Client: My target is a DUF3795 domain-containing protein from Eubacteriales: MIMPDAIPPELLAPCGMNCQVCYRHLTPRRACLGCRGGASNKPPHCRDCALKACAAERGVAFCAACSRFPCKSMAALEKTYQKRWGISLAETGRRAAAGEAEALLAGQRRRWLCTCGGVISLHDGVCSECGRPVD

The starting design is a 73-residue minibinder: QSMYEFFRDVLRRDFPRRFDEFLPALRVMRENEDNIFAQLFYRQLRNGLWNDEDKEDFAEFLLLFFRPRRHHR

Computed backbone of the complex, before any changes:
């Protein structure tokens, strides 16, 4: 997948995940349209994601806007992403909730841009366009 | 039966030719059972009606989210 000129803000999930760099969005077949893009082409754990469902029920665009943030489920997800991929979903979500999504996504666009112009997959650790491994 | 044993048995049954591929990731998952997505897969698969695509999606998730982090060897 070629990196867009600007990452669409709707690709920021309620939990703070940037769906532009998600392995399910970058797949060549039956690509997920992002956590806000409905149930189509989602694996079971994304269709029924408790964080997404809770944010919708509470009427917040991001979990970070919830008075109980970070909840137990969010803390568990944060631990996984920090440990495995060295990123903070909680901090991303806080910045998005504070109205900083444009600057945040500009920085993430630069971070996940391959030299070939493709999108680097966070989860796979390779460029989704050319397959070049990273770090 | 633990979540680990349940997934091990499902993968052995449904992916017999690939089963050895999953063993390192299953061991990592055993040590990280608080992962909210693994818990979601567990609840749904126990309710019985996963199609072949859902099972493939679980296999992909397991190998990415629980890949051993050591590059040793």
């Amino acid at each position: 997948m070629i990196m867009p000129d600007a990452i669409p803000p709707e690709l920021l999930a309620p939990c703070g995940m940037n769906c532009q760099v998600c392995y399910r969005h970058l797949t060549p077949r039956r690509a997920c349209l992002g956590c806000r893009g409905g149930a189509s082409n989602k694996p079971p754990h994304c269709r029924d994601c408790a964080l997404k469902a809770c944010a919708a029920e509470r009427g917040v665009a991001f979990c970070a806007a919830c008075s109980r943030f970070p909840c137990k489920s969010m803390a568990a997800l944060e631990k996984t992403y920090q440990k495995r991929w060295g990123i903070s979903l909680a901090e991303t979500g806080r910045r998005a909730a504070a109205g900083e999504a444009e600057a945040l996504l500009a920085g993430q666009r630069r971070r996940w841009l391959c030299t070939c112009g493709g999108v680097i997959s966070l989860h796979d650790g390779v460029c989704s366009e050319c397959g070049r491994p990273v770090d | 039966q633990s979540m680990y044993e349940f997934f091990r048995d499902v993968l052995r049954r449904d992916f017999p030719r690939r089963f050895d591929e999953f063993l390192p990731a299953l061991r990592v998952m055993r040590e990280n059972e608080d992962n909210i997505f693994a818990q979601l897969f567990y609840r749904q698969l126990r309710n019985g009606l996963w199609n072949d695509e859902d099972k493939e999606d679980f296999a992909e998730f397991l190998l990415l989210f629980f890949r051993p982090r050591r590059h040793h060897r």

How does it sit?

Consultant: All structures and binding outcomes here come from computation, not measurement. The binder's third helix sets F37, L40 and F41 around target H45. Its fourth adds F61 there, rests F65 against target Y81 and W85, and pairs acidic residues with target R24, R30 and R47.

Client: Taking that as the parent sequence, would I to L at position 36 and E to L at position 60 leave binding unaffected?

Consultant: Yes, essentially, by prediction. The binder loses contact with target S73 and a salt bridge to R24, so both seem dispensable. Only improvements carry forward, so the parent sequence stays.

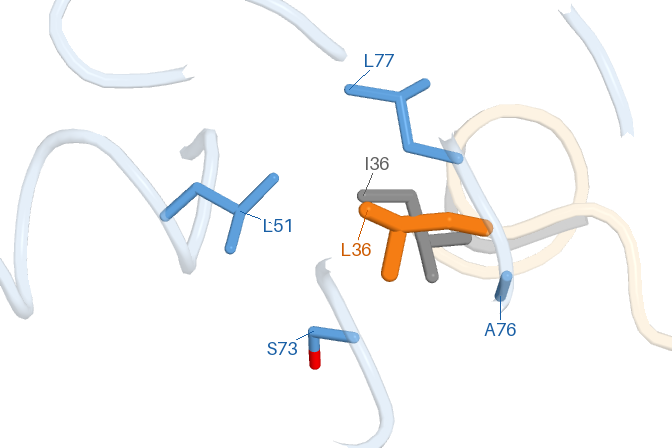
I to L at position 36 near target L51 and S73, with the old side chain gray, the new orange and target residues blue. Dashes in these pictures mark polar contacts in a single prediction; the text follows the consensus of the predictions, so the two can differ.

Client: Do D to Y at position 34 and E to D at position 53 make the binder stickier?

Consultant: No, it is predicted to be less sticky. The shorter D53 loses the salt bridge to target R30, loop residue Y34 finds no stable partner, and the binder shifts.

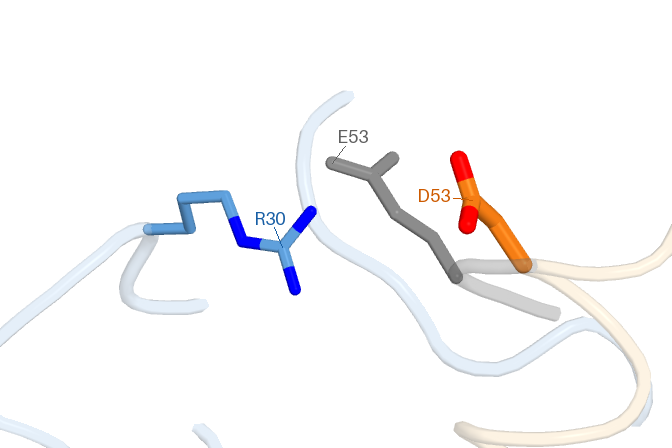
E to D at position 53, with target R30.

Client: Do Q to V at position 44 and R to W at position 67 improve complementarity?

Consultant: No, predicted binding is about unchanged. Valine still touches target P44 but loses the hydrogen bond to D48. Position 67 bonds to target R84 through its backbone, which tryptophan preserves.

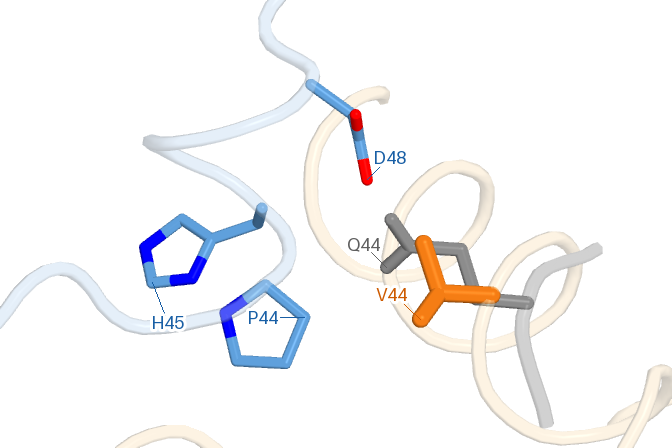
Q to V at position 44, with target P44, H45 and D48.

Client: Would E to K at position 60 and F to M at position 65 give the target a stronger partner?

Consultant: No, a weaker one is expected, with no reliable pose. Lysine may repel target R24, and methionine may fit target Y81 and W85 less well than a ring.

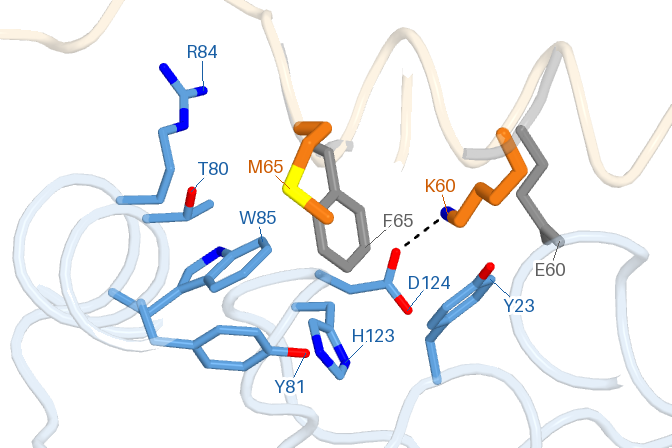
E to K at position 60 and F to M at position 65, with target Y23, Y81 and W85.

Client: Were the binder to carry D to N at position 57 and F to L at position 61, how would it fare?

Consultant: Likely far worse than the parent sequence. Its placement is uncertain, but the replacements remove a charge that pairs with target R24 and a ring that meets H45.

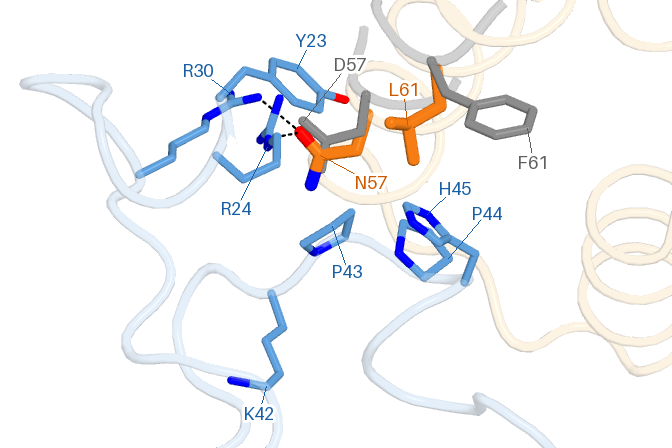
D to N at position 57 and F to L at position 61, with target R24 and H45.

Client: Is binding unaffected by F to D at position 61 and L to P at position 64?

Consultant: No, predicted binding drops sharply, and no dependable pose emerges. Aspartate puts charge at a packing site, and proline probably disrupts the fourth helix.

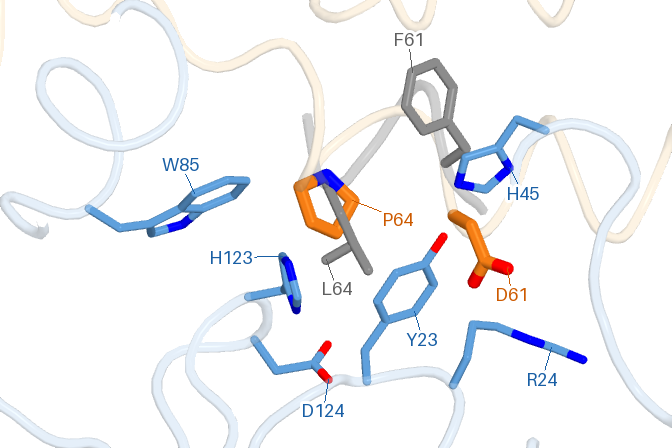
F to D at position 61 and L to P at position 64, overlaid on the parent pose near target Y23, H45 and H123.

Client: Is it stickier with F to Q at position 41 and F to T at position 61?

Consultant: No, less sticky, as modelled. Both still reach target H45, and T61 hydrogen-bonds to target Y23, but Q41 leaves target P44. The new bond apparently cannot replace two rings.

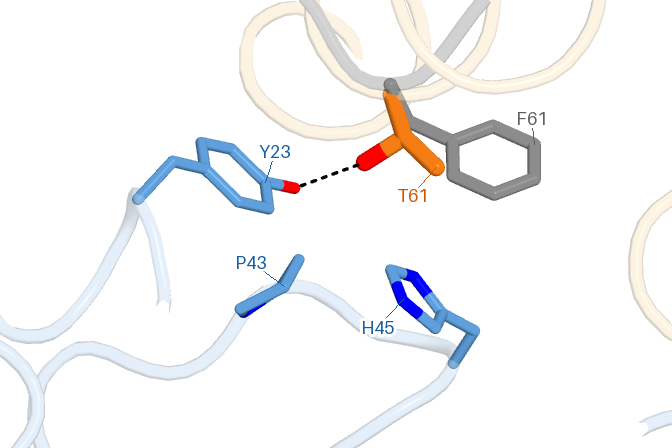
F to T at position 61, with target Y23, P43 and H45.

Client: Does the fit improve with F to L at position 41 and D to A at position 54?

Consultant: No, computed binding worsens. Neither smaller residue keeps a lasting contact, giving up packing on target P44 and H45 and the salt bridge to R47.

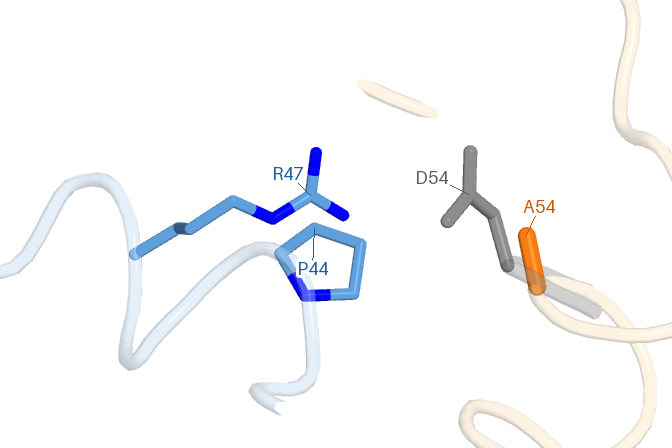
D to A at position 54, with target P44 and R47.

Client: Do E to D at position 60 and F to K at position 61 make a stronger partner?

Consultant: No, a far weaker one is predicted. Without a trustworthy pose, I can only infer that lysine suits the site beside target H45 poorly, or that aspartate falls short of target R24.

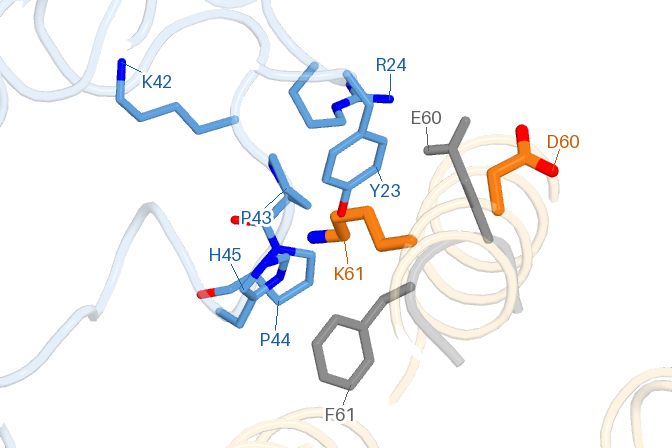
E to D at position 60 and F to K at position 61, overlaid on the parent pose near target R24 and H45.

Client: How would it fare with F to Y at both positions 37 and 41?

Consultant: Likely far better, and this becomes the parent sequence. Y41 keeps its packing on target P44 and H45 and adds a hydrogen bond to H45, while Y37 still meets target H45 and L77. The added bond may explain the gain, though this round isolates neither replacement.

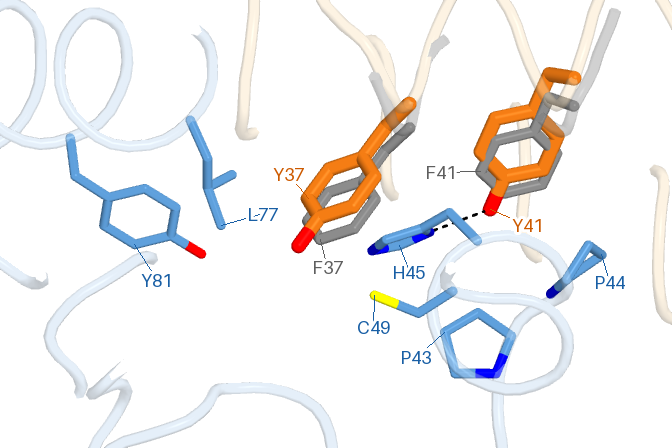
F to Y at positions 37 and 41, with target P44, H45 and L77.

Client: Would F to D at position 65 and R to Y at position 69 leave binding as it is?

Consultant: No, it is expected to fall steeply. D65 keeps the backbone bond to target R84 but loses Y81, W85 and H123, an aromatic patch probably ill suited to a carboxylate. Y69 retains a hydrogen bond to target K83.

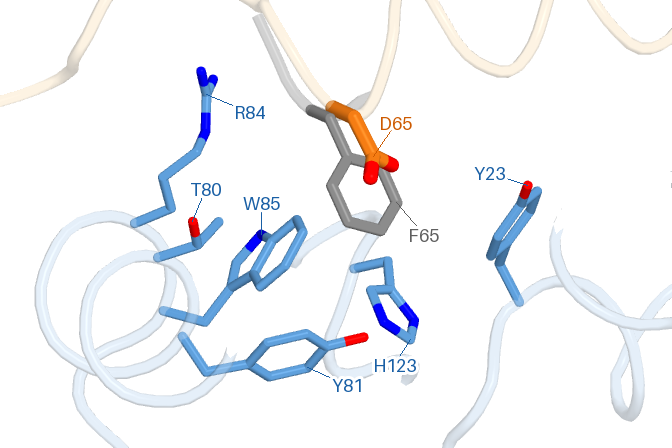
F to D at position 65, with target Y81, R84, W85 and H123.

Client: Do F to L at position 61 and F to Y at position 66 add stickiness?

Consultant: No, predictions make it less sticky. Leucine still touches target H45, perhaps less snugly than a flat ring. Position 66 only grazes target R84 either way.

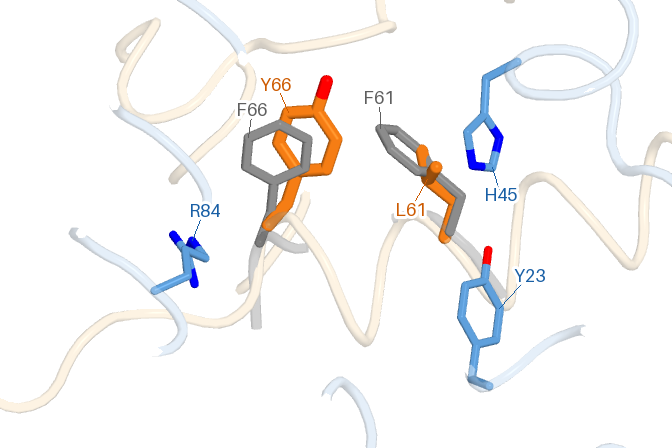
F to L at position 61 and F to Y at position 66, with target Y23, H45 and R84.

Client: Is complementarity better with E to A at position 53 and L to V at position 64?

Consultant: Yes, predicted binding improves, and both carry forward. Alanine drops a marginal contact with target R30, while valine keeps target Y23 and H123 but loses D124 and a backbone bond to R84. These contacts don't explain the gain.

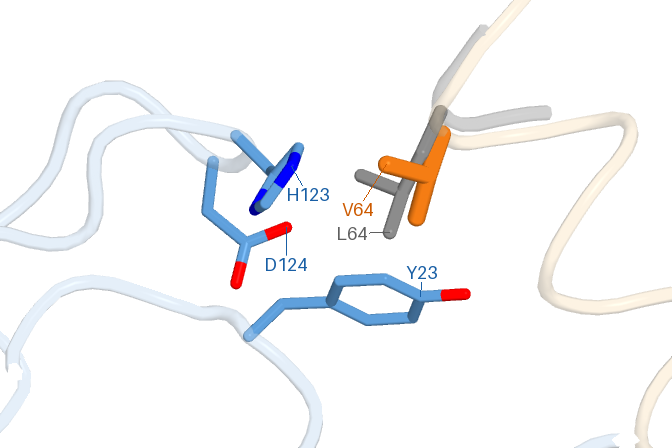
L to V at position 64, with target Y23, H123 and D124.

Client: Does the target get a stronger partner from L to Y at position 40 and Q to R at position 44?

Consultant: No, an equivalent one is expected. Y40 adds hydrogen bonds to target P44 and D48. R44 forms a salt bridge with target D48 but sits near R47, whose like charge may offset the gains.

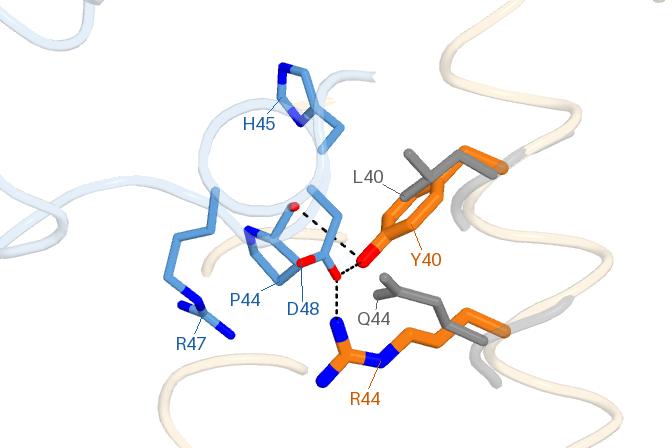
L to Y at position 40 and Q to R at position 44, with target P44, R47 and D48.

Client: How would it do carrying W to L at position 50 and R to G at position 67?

Consultant: Likely better, and both join the parent sequence. L50 settles against target P44, where tryptophan has no steady hold by this round. Glycine loses a bond to target H123, but its flexibility may help binder V64 and R69 form their new hydrogen bonds with target R84.

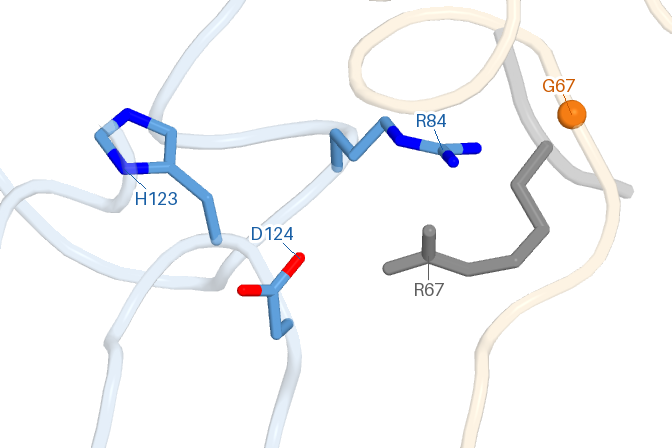
R to G at position 67, with target R84, H123 and D124.

Client: Is it true that Y to R at position 37 and F to L at position 65 leave binding unaffected?

Consultant: No, computed binding drops greatly. R37 keeps its packing and hydrogen-bonds to target Y81, but L65 loses target T80, Y81 and H123, suggesting that leucine underfills this site.

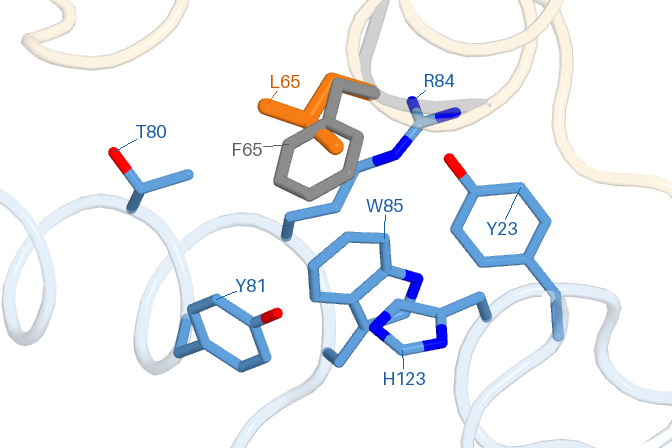
F to L at position 65, with target T80, Y81, W85 and H123.

Client: Would N to D at position 32 and D to E at position 54 make it stickier?

Consultant: No, about equally sticky, by prediction. D32 trades a bond to target K83 for bonds to K79 and T80. E54, still acidic, preserves the salt bridge to target R47.

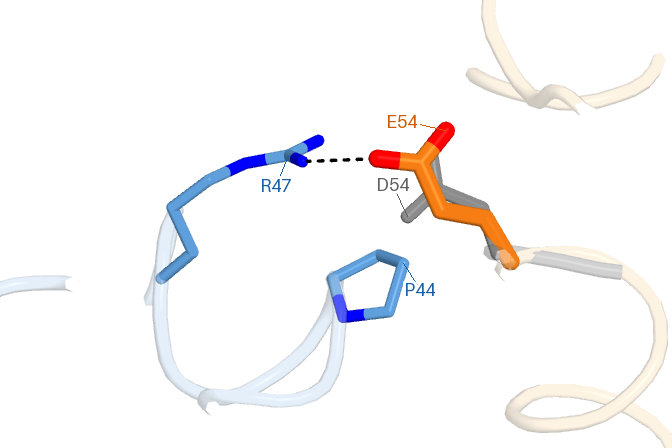
D to E at position 54, with target P44 and R47.

Client: Do D to L at position 54 and F to H at position 61 improve the fit?

Consultant: No, predicted binding worsens greatly, and the pose is unresolved. Leucine cannot pair with target R47, and histidine may be too polar to replace phenylalanine against target H45.

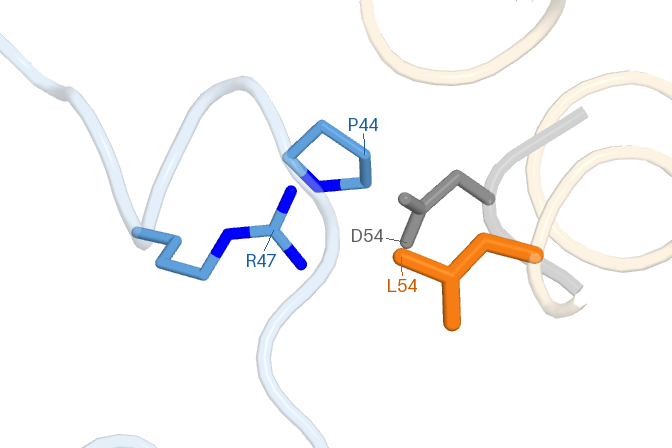
D to L at position 54, overlaid on the parent pose near target P44 and R47.

Client: Is it a stronger partner with N to V at position 35 and F to W at position 65?

Consultant: No, an equivalent one, as modelled. V35 rests on target T80, and W65 keeps target Y81 and W85 while exchanging H123 for L77. A larger aromatic ring seems tolerated.

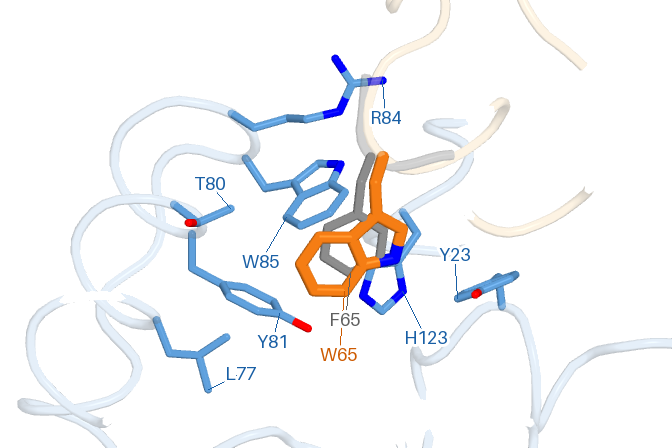
F to W at position 65, with target L77, Y81, W85 and H123.

Client: Which design ranks highest overall?

Consultant: The one carrying Y37, Y41, L50, A53, V64 and G67, predicted to bind far better than the start, with a confidently modelled interface: QSMYEFFRDVLRRDFPRRFDEFLPALRVMRENEDNIYAQLYYRQLRNGLLNDADKEDFAEFLLVFFGPRRHHR

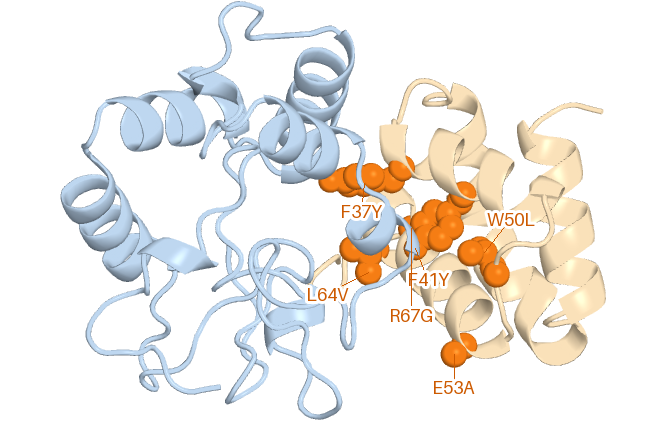
The final complex, with the target pale blue, the binder pale orange and side chains that differ from the start as orange spheres.

Client: What does this target want from a binder?

Consultant: The predictions favor rings around target P44 and H45, with tyrosine at binder positions 37 and 41 and phenylalanine at 61. They also favor phenylalanine or tryptophan at 65 against target Y81 and W85, and acids at binder positions 54 and 57 facing target R47 and R24. Modest hydrophobic residues suit binder positions 50 and 64, and glycine suffices at 67, where the backbone holds target R84.

Replacements come in pairs, so individual roles are inferred. Still, every round that replaces binder F61, removes the ring at 41 or 65, or neutralizes 54 or 57 is predicted to weaken binding, so those are the changes to avoid.